Student: The target is a DUF4279 domain-containing protein from Spirochaetia.

Target sequence: MSNRVTTGWAILTVSGQELHPEDVTRILGVEPDRIIPRDAWGKGIWQINSRPAGNEPIEEHVKDLLRRLAPVRRSLRQLAREHEVLVSCVMDAGDESDAYFELDSRYLLLAGAIGARMQFRFHARFMEE

Starting minibinder: PTSEQQRAQDRLMVELRALLKRMREAPLNSEEWNALYKQASGVLEQLEAIGMDGMAWPELLDE

Computed backbone of the complex, before any changes:
């Protein structure tokens, strides 16, 4: 019996107190889906979103990001030495009380190779009487 | 790439595939899994150090 989560998306974020998002675009040659400029109150943020549909398994979202970033993997690793590189997985299990997801070791290895941390935000609601 | 680099890549890819297979078989949250992960990470670093990780990324992503 499987309650595997099939609703989600993934986001790769480069962020830092000294980060200028335009520098990330220049270094990687990849256009971001979202930026937040650095200012006195917050760190700079550069983000790209996974492109698979929201009903695709989270693995496909992570694979999409890694595939698109593979050509610039070394530049990302260098950025990760000076800033935070984060792969966020956002998943919604609906009202299942025992939902789960899986990421194959391959994707964990590759995320580590670019210096990324992984973060998981998981919403599950129990059915209540 | 030189013939030596290609042979090194071939050896390292065989090792990486074997480690990944063993990781799929190892118990979750085990010292065995952690040790295999560290070994696999080290093999990938060796491929990167010789400039021959270009095959590893597509292969891992397509499987």
């Amino acid at each position: 019996m499987s309650n595997r989560v099939t609703t989600g998306w993934a986001i790769l974020t480069v962020s830092g107190q000294e980060l200028h998002p335009e520098d990330v675009t220049r270094i990687l040659g990849v256009e971001p889906d979202r930026i937040i400029p650095r200012d006195a109150w917050g760190k700079g943020i550069w983000q790209i979103n996974s492109r698979p549909a929201g009903n695709e398994p989270i693995e496909e979202h992570v694979k999409d990001l890694l595939r698109r970033l593979a050509p610039v993997r070394r530049s990302l690793r260098q950025l990760a030495r000076e800033h935070e590189v984060l792969v966020s997985c956002v998943m919604d299990a609906g009202d299942e009380s025992d939902a789960y997801f899986e990421l194959d070791s391959r994707y964990l290895l590759l995320a580590g190779a670019i210096g990324a941390r992984m973060q998981f935000r998981f919403h599950a609601r129990f059915m209540e009487e | 790439p030189t013939s030596e680099q290609q042979r090194a890549q071939d050896r390292l890819m065989v090792e990486l595939r074997a480690l990944l297979k063993r990781m799929r078989e190892a118990p979750l949250n085990s010292e065995e899994w952690n040790a295999l992960y560290k070994q696999a990470s080290g093999v990938l670093e060796q491929l990167e150090a010789i400039g021959m990780d270009g095959m590893a990324w597509p292969e891992l992503l397509d499987e």

Tutor: All structures and changes in binding here are computed predictions, with no measurement to confirm them.

Student: What happens to the binder with serine in place of Thr2 and phenylalanine in place of Trp33?

Tutor: Predicted binding is essentially unchanged, so the starting design remains the current lead. Position 2, in a loop, has no lasting contact either way. In helix 2, Trp33 rests against target Leu108, which the smaller phenylalanine only grazes. Binder Tyr37 also loses its contacts with Leu108, while binder Arg24 gains a salt bridge to target Asp104 but approaches the target's positive Arg106. These gains and losses may roughly cancel.

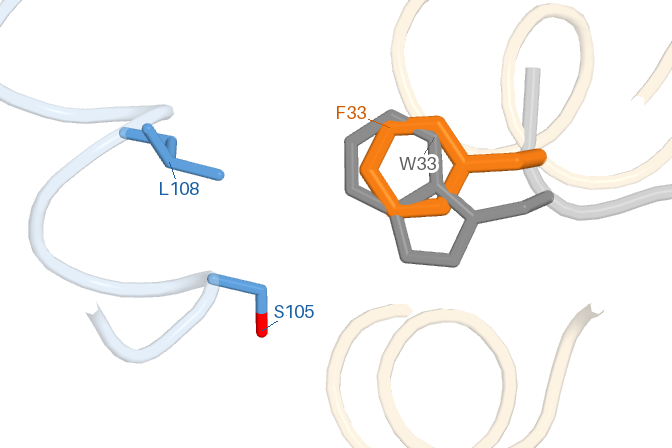
Phenylalanine in place of Trp33 near target Ser105 and Leu108, with the old side chain gray, the new one orange and target residues blue. These views use one predicted model apiece and draw its polar contacts as dashes; the text counts only contacts that most of the models share.

Student: What about leucine in place of Glu48 and tryptophan in place of Leu60?

Tutor: The calculation strongly disfavors this variant. In the current lead, Glu48 in helix 2 forms a salt bridge with target Arg77. Leu60, in helix 3, lies against target Arg106 and Leu110, and its backbone hydrogen-bonds to that arginine. The variant cannot be placed reliably, so its contacts are unknown. Losing the charge pair, crowding by the larger ring, or both could be responsible.

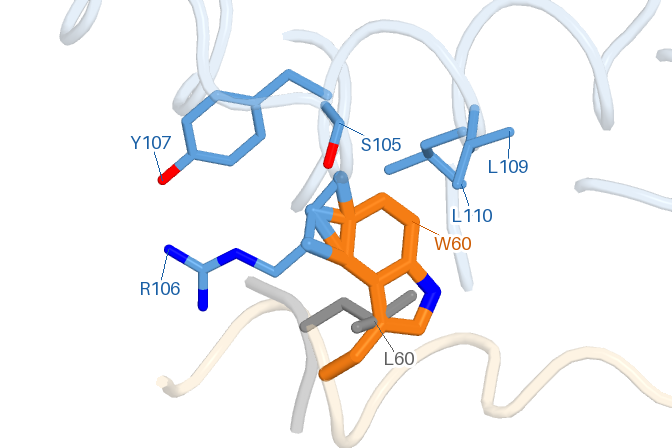
Tryptophan in place of Leu60, with target Arg106, Leu110 and their neighbors.

Student: And tryptophan in place of Tyr37, by itself?

Tutor: Predicted binding is reduced. Tyr37, in helix 2, contacts target Leu108 and Leu109 and hydrogen-bonds to the Leu108 backbone. No dependable bound structure emerges with tryptophan. It is bulkier and lacks the hydroxyl, so it may fit this spot less well.

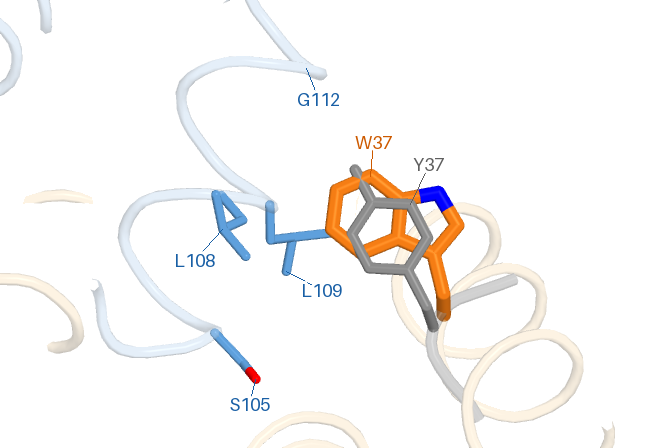
Tryptophan in place of Tyr37, with target Ser105, Leu108, Leu109 and Gly112.

Student: How does methionine in place of Leu44 fare with tyrosine in place of Leu61?

Tutor: That variant is far inferior by the score. Leu44, in helix 2, only brushes target Leu109, Leu110 and Ala113. Leu61, in helix 3, nestles among target Leu66, Arg67, Tyr107 and Leu110, with a backbone hydrogen bond to Arg67. The variant's placement is uncertain. Tyrosine may be too large for that mostly nonpolar pocket, though the methionine could contribute.

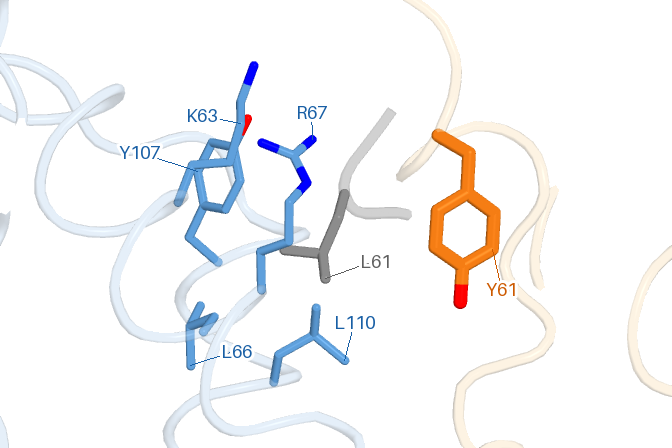
Tyrosine in place of Leu61, overlaid on the earlier design's pose, with target Lys63, Leu66, Arg67, Tyr107 and Leu110.

Student: Suppose the binder has phenylalanine in place of Gln9 and arginine in place of Glu48?

Tutor: Predicted binding is improved, and this becomes the current lead. Position 9, in helix 1, makes no consistent contact before or after, and Arg48 replaces the salt bridge to target Arg77 with two positive charges close together. Elsewhere, binder Leu44 settles against target Leu109, and binder Arg24 pairs with target Asp104 while nearing Arg106. Binder Tyr37 loses its hydrogen bond, and binder Glu63 stops leaning on target Arg106. The contacts at the edited positions do not explain the gain.

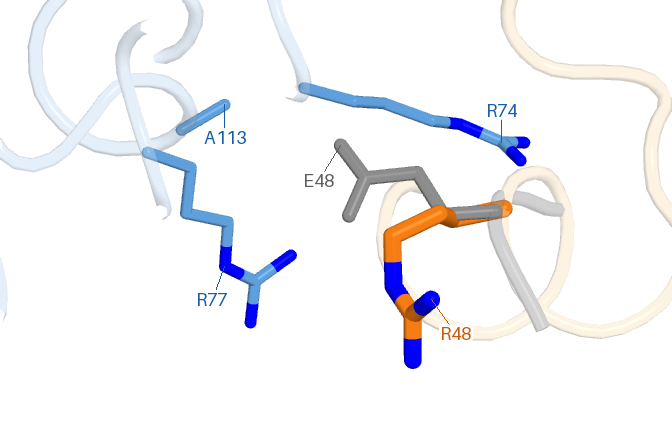
Arginine in place of Glu48, with target Arg74, Arg77 and Ala113.

Student: What if glutamate returns in place of Arg48, with Phe9 kept?

Tutor: This is expected to be a stronger binder still, and it takes over as the current lead. The salt bridge to target Arg77 is back, plausibly turning repulsion into attraction. The design now differs from the start only by Phe9, which isolates that edit as beneficial in the predictions. The arginine was apparently a cost hidden inside a favorable pair.

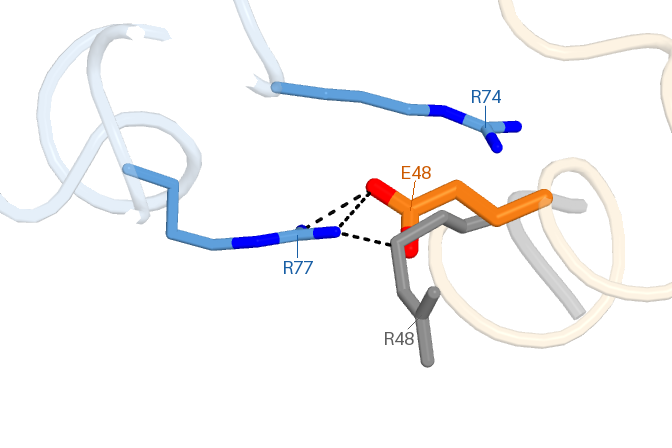
Glutamate in place of Arg48, with target Arg74 and Arg77.

Student: What comes of aspartate in place of Glu48 and glutamine in place of Asp62?

Tutor: The pair is disfavored by the calculation. Asp48 forms salt bridges with target Arg74 and Arg77. In helix 3, however, the salt bridge from Asp62 to target Arg67 gives way to faint glutamine contacts with target Lys63 and Arg67. Binder Leu61 also loses the backbone hydrogen bond it makes to Lys63 in the current lead. Those losses may outweigh the added charge pair, but neither edit is isolated.

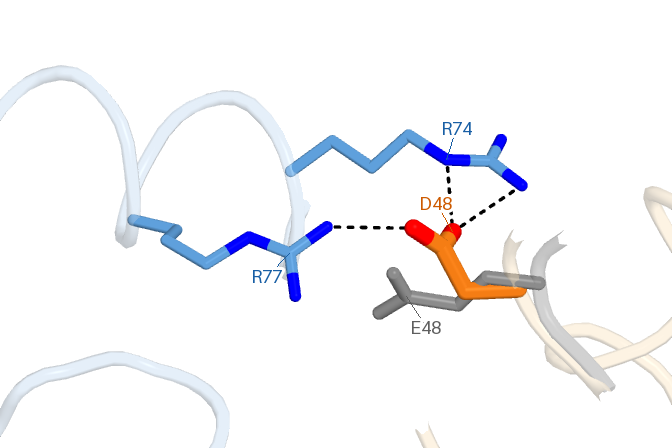
Aspartate in place of Glu48, with target Arg74 and Arg77.

Student: And tyrosine in place of Leu61 together with glutamine in place of Asp62?

Tutor: Predicted binding is greatly reduced. Tyr61 still touches target Arg67 and Leu110, but loses leucine's packing with Leu66 and Tyr107, and its backbone hydrogen bond moves from target Lys63 to Tyr107. Gln62 gives up the salt bridge and only skims target Lys63 and Arg106. Both variants containing Tyr61 fare very poorly, which suggests a shape mismatch, although each carries another edit.

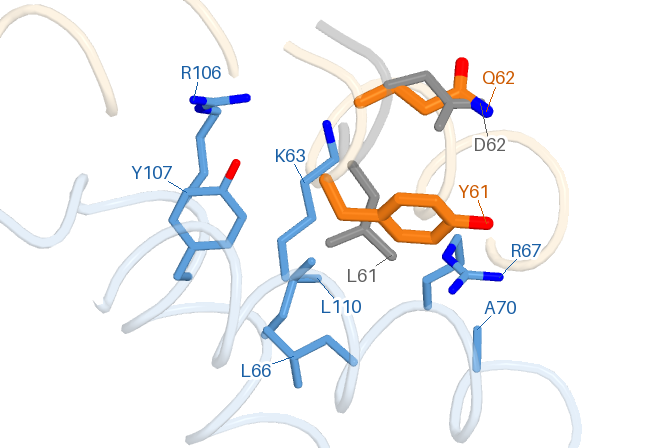
Tyrosine in place of Leu61 and glutamine in place of Asp62, with target residues including Lys63, Leu66, Arg67, Tyr107 and Leu110.

Student: What does isoleucine in place of Leu47 do?

Tutor: It is about level by the score, so the current lead keeps leucine. Neither side chain engages the target steadily from this helix 2 position, and their similar size and hydrophobicity probably make the exchange easy to accommodate.

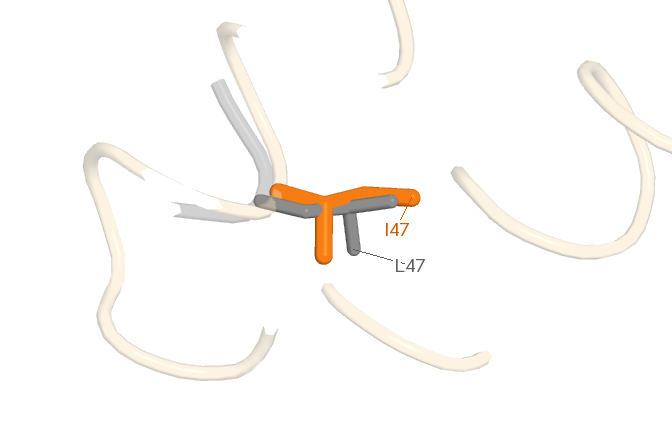
Isoleucine in place of Leu47, with no target residue near enough to be drawn.

Student: How about arginine in place of Glu31 and glutamate in place of Asp53?

Tutor: Predicted binding stays much the same, and neither edit is carried forward. Position 31, in helix 2, has no regular target partner either way. Asp53, in helix 3, forms salt bridges with target Arg73 and Arg74, whereas the longer glutamate simply lies against Arg73. Binder Glu48 switches from target Arg77 to those same arginines, which may compensate.

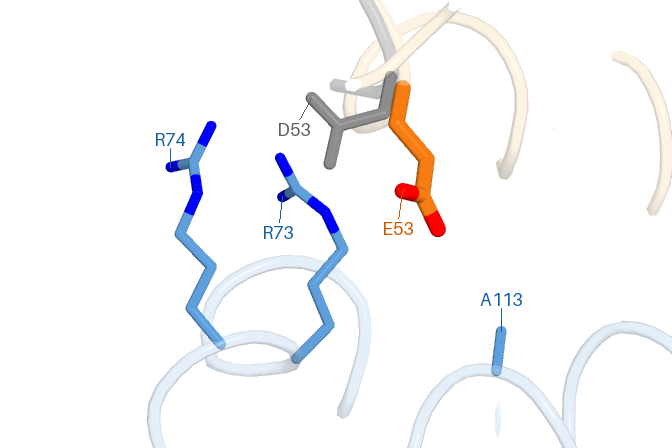
Glutamate in place of Asp53, with target Arg73, Arg74 and Ala113.

Student: What is the result with methionine in place of Leu20 and phenylalanine in place of Asp62?

Tutor: This variant is expected to be a weaker binder. In helix 1, Leu20 touches target Ser105 and Arg106, while methionine reaches Arg106 and Leu109. Phe62 leans on target Arg67 without a salt bridge. Binder Tyr37, Leu44 and Glu48 gain contacts, but binder Trp57 loses target Leu66, and binder Leu61 loses its bond to target Lys63. Depriving Arg67 of a polar side-chain partner may matter, though the methionine could too.

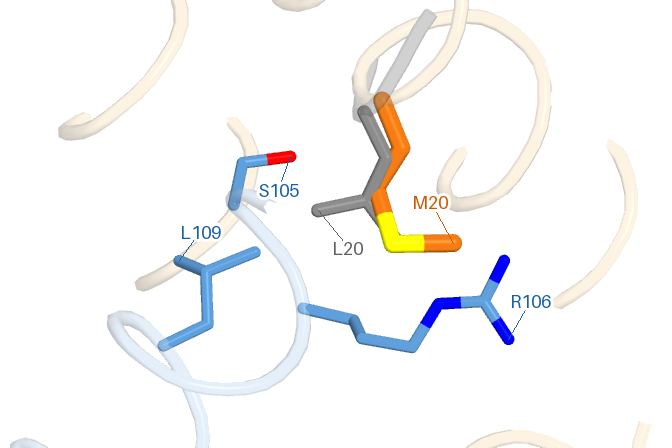
Methionine in place of Leu20, with target Ser105, Arg106 and Leu109.

Student: And asparagine in place of Met23 with arginine in place of Trp57?

Tutor: By the score, it is far inferior to the current lead. Met23, in helix 1, contacts target Ser105. Trp57, in helix 3, spreads across target Leu66, Ala70, Arg73, Leu110 and Ile114. The calculation finds no convincing arrangement for the variant. Arginine probably suits that largely hydrophobic patch with its positive rim poorly, but its effect cannot be separated from the asparagine's.

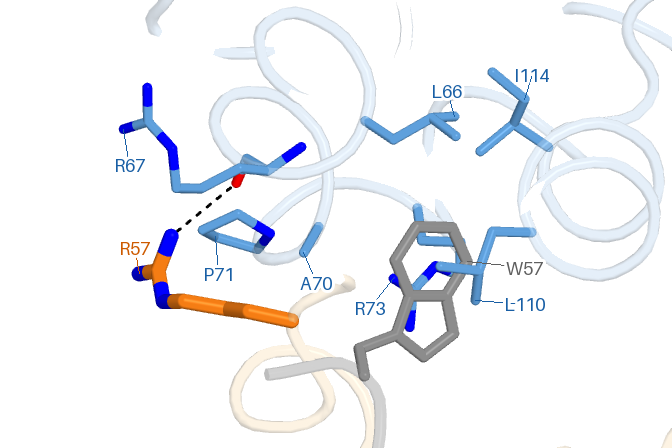
Arginine in place of Trp57, with target residues including Leu66, Ala70, Arg73, Leu110 and Ile114.

Student: What follows from proline in place of Leu16 and lysine in place of Glu48?

Tutor: Predicted binding is sharply reduced. Leu16 has only glancing contact with target Leu109, but it lies in helix 1, which proline could disrupt. Lysine removes the acidic partner of target Arg77, much as arginine does. Both explanations are inferences, since the variant's complex is too uncertain to read.

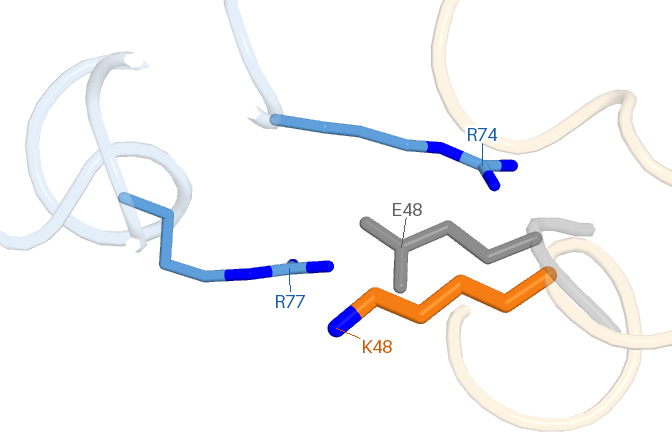
Lysine in place of Glu48, overlaid on the earlier design's pose, with target Arg74 and Arg77.

Student: What about lysine in place of Leu61, alone?

Tutor: It is heavily disfavored by the calculation. Leu61 fills the space among target Leu66, Arg67, Tyr107 and Leu110, and with lysine no trustworthy binding geometry remains. Here the loss belongs to a single edit. A likely cause is the cost of burying a positive charge among nonpolar groups and beside an arginine.

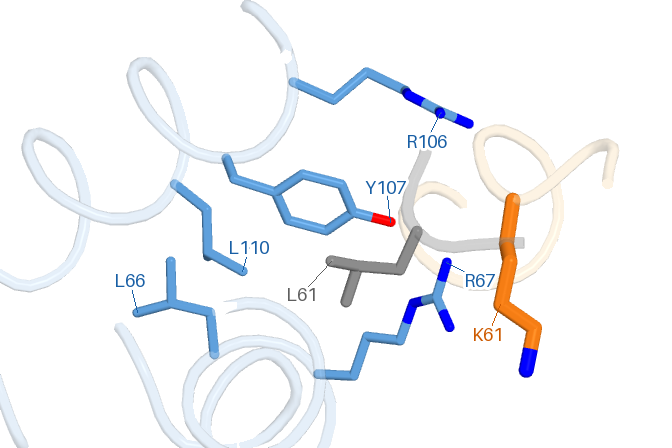
Lysine in place of Leu61, with target Leu66, Arg67, Arg106, Tyr107 and Leu110.

Student: How do glutamate in place of Leu16 and leucine in place of Asp62 compare?

Tutor: A weaker binder is expected, so the current lead stands. Glu16, like leucine, just grazes target Leu109. Leu62 loses the salt bridge to target Arg67 and finds no stable replacement, though binder Glu48 gains one to target Arg74. The lost polar contact, the new charge at a formerly hydrophobic position, or both may account for the result.

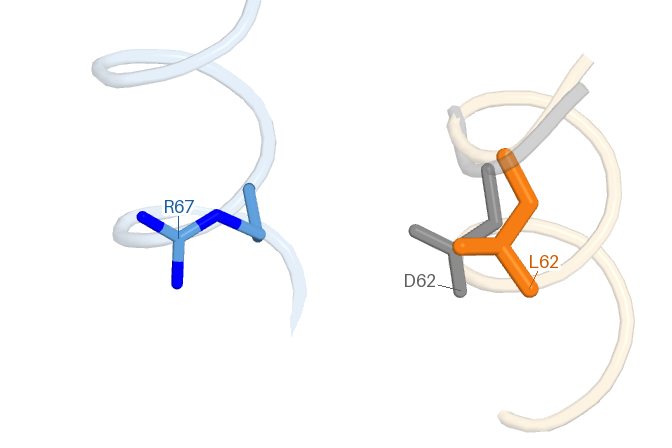
Leucine in place of Asp62, with target Arg67.

Student: And alanine in place of Pro27 with asparagine in place of Asp62?

Tutor: The calculation favors this variant, making it the current lead. Position 27, in a loop, has no persistent contact in either form. Asn62 hydrogen-bonds to target Arg67 where aspartate forms a salt bridge, so the charge appears dispensable. Binder Trp57 trades target Leu66 for Ala113, and binder Leu61 loses its bond to target Lys63. These losses also occur in disfavored variants, so they are unlikely to decide the outcome alone. Either edit could supply the gain.

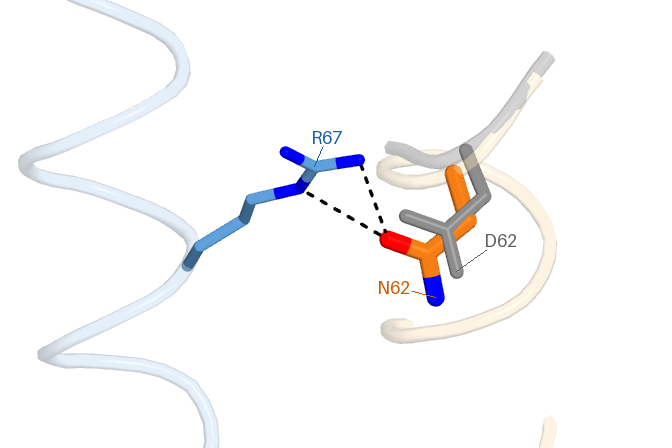
Asparagine in place of Asp62, with target Arg67.

Student: Which design is best overall?

Tutor: That last variant, whose predicted binding is greatly improved over the start and whose interface is modelled with confidence. It carries phenylalanine in place of Gln9, alanine in place of Pro27 and asparagine in place of Asp62.

Final sequence: PTSEQQRAFDRLMVELRALLKRMREAALNSEEWNALYKQASGVLEQLEAIGMDGMAWPELLNE

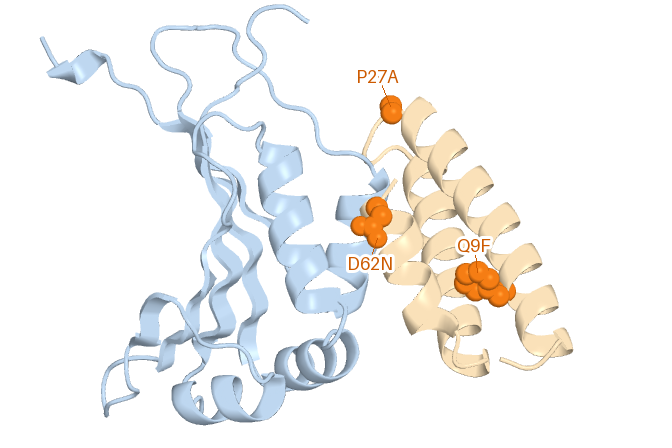
The whole final complex, with the target pale blue, the binder pale orange and the side chains that differ from the start as orange spheres.

Student: So what does this target want from a binder?

Tutor: The predictions favor a well-fitted hydrophobic center with acidic or polar partners for the surrounding arginines. Binder Trp57 and Leu61 supply a broad ring and a compact aliphatic side chain around target Leu110. Binder Trp33, Tyr37, Ala40 and Leu44 cover target Leu108 and Leu109, while binder Leu20, Met23 and Leu60 extend the nonpolar contact.

At the rim, binder Glu48 pairs with target Arg77, and binder Asp53 with target Arg73 and Arg74. At binder position 62, the favored designs offer target Arg67 a short polar side chain, aspartate or asparagine. Variants with glutamine, leucine or phenylalanine there are disfavored, though always alongside another edit. Phe9 is also favored, for reasons its contacts do not reveal.

The predictions argue most directly against lysine at binder position 61, arginine at 48 and tryptophan at 37. Paired edits also suggest avoiding larger rings at 60 and 61, a positive charge at 57 and proline within helix 1.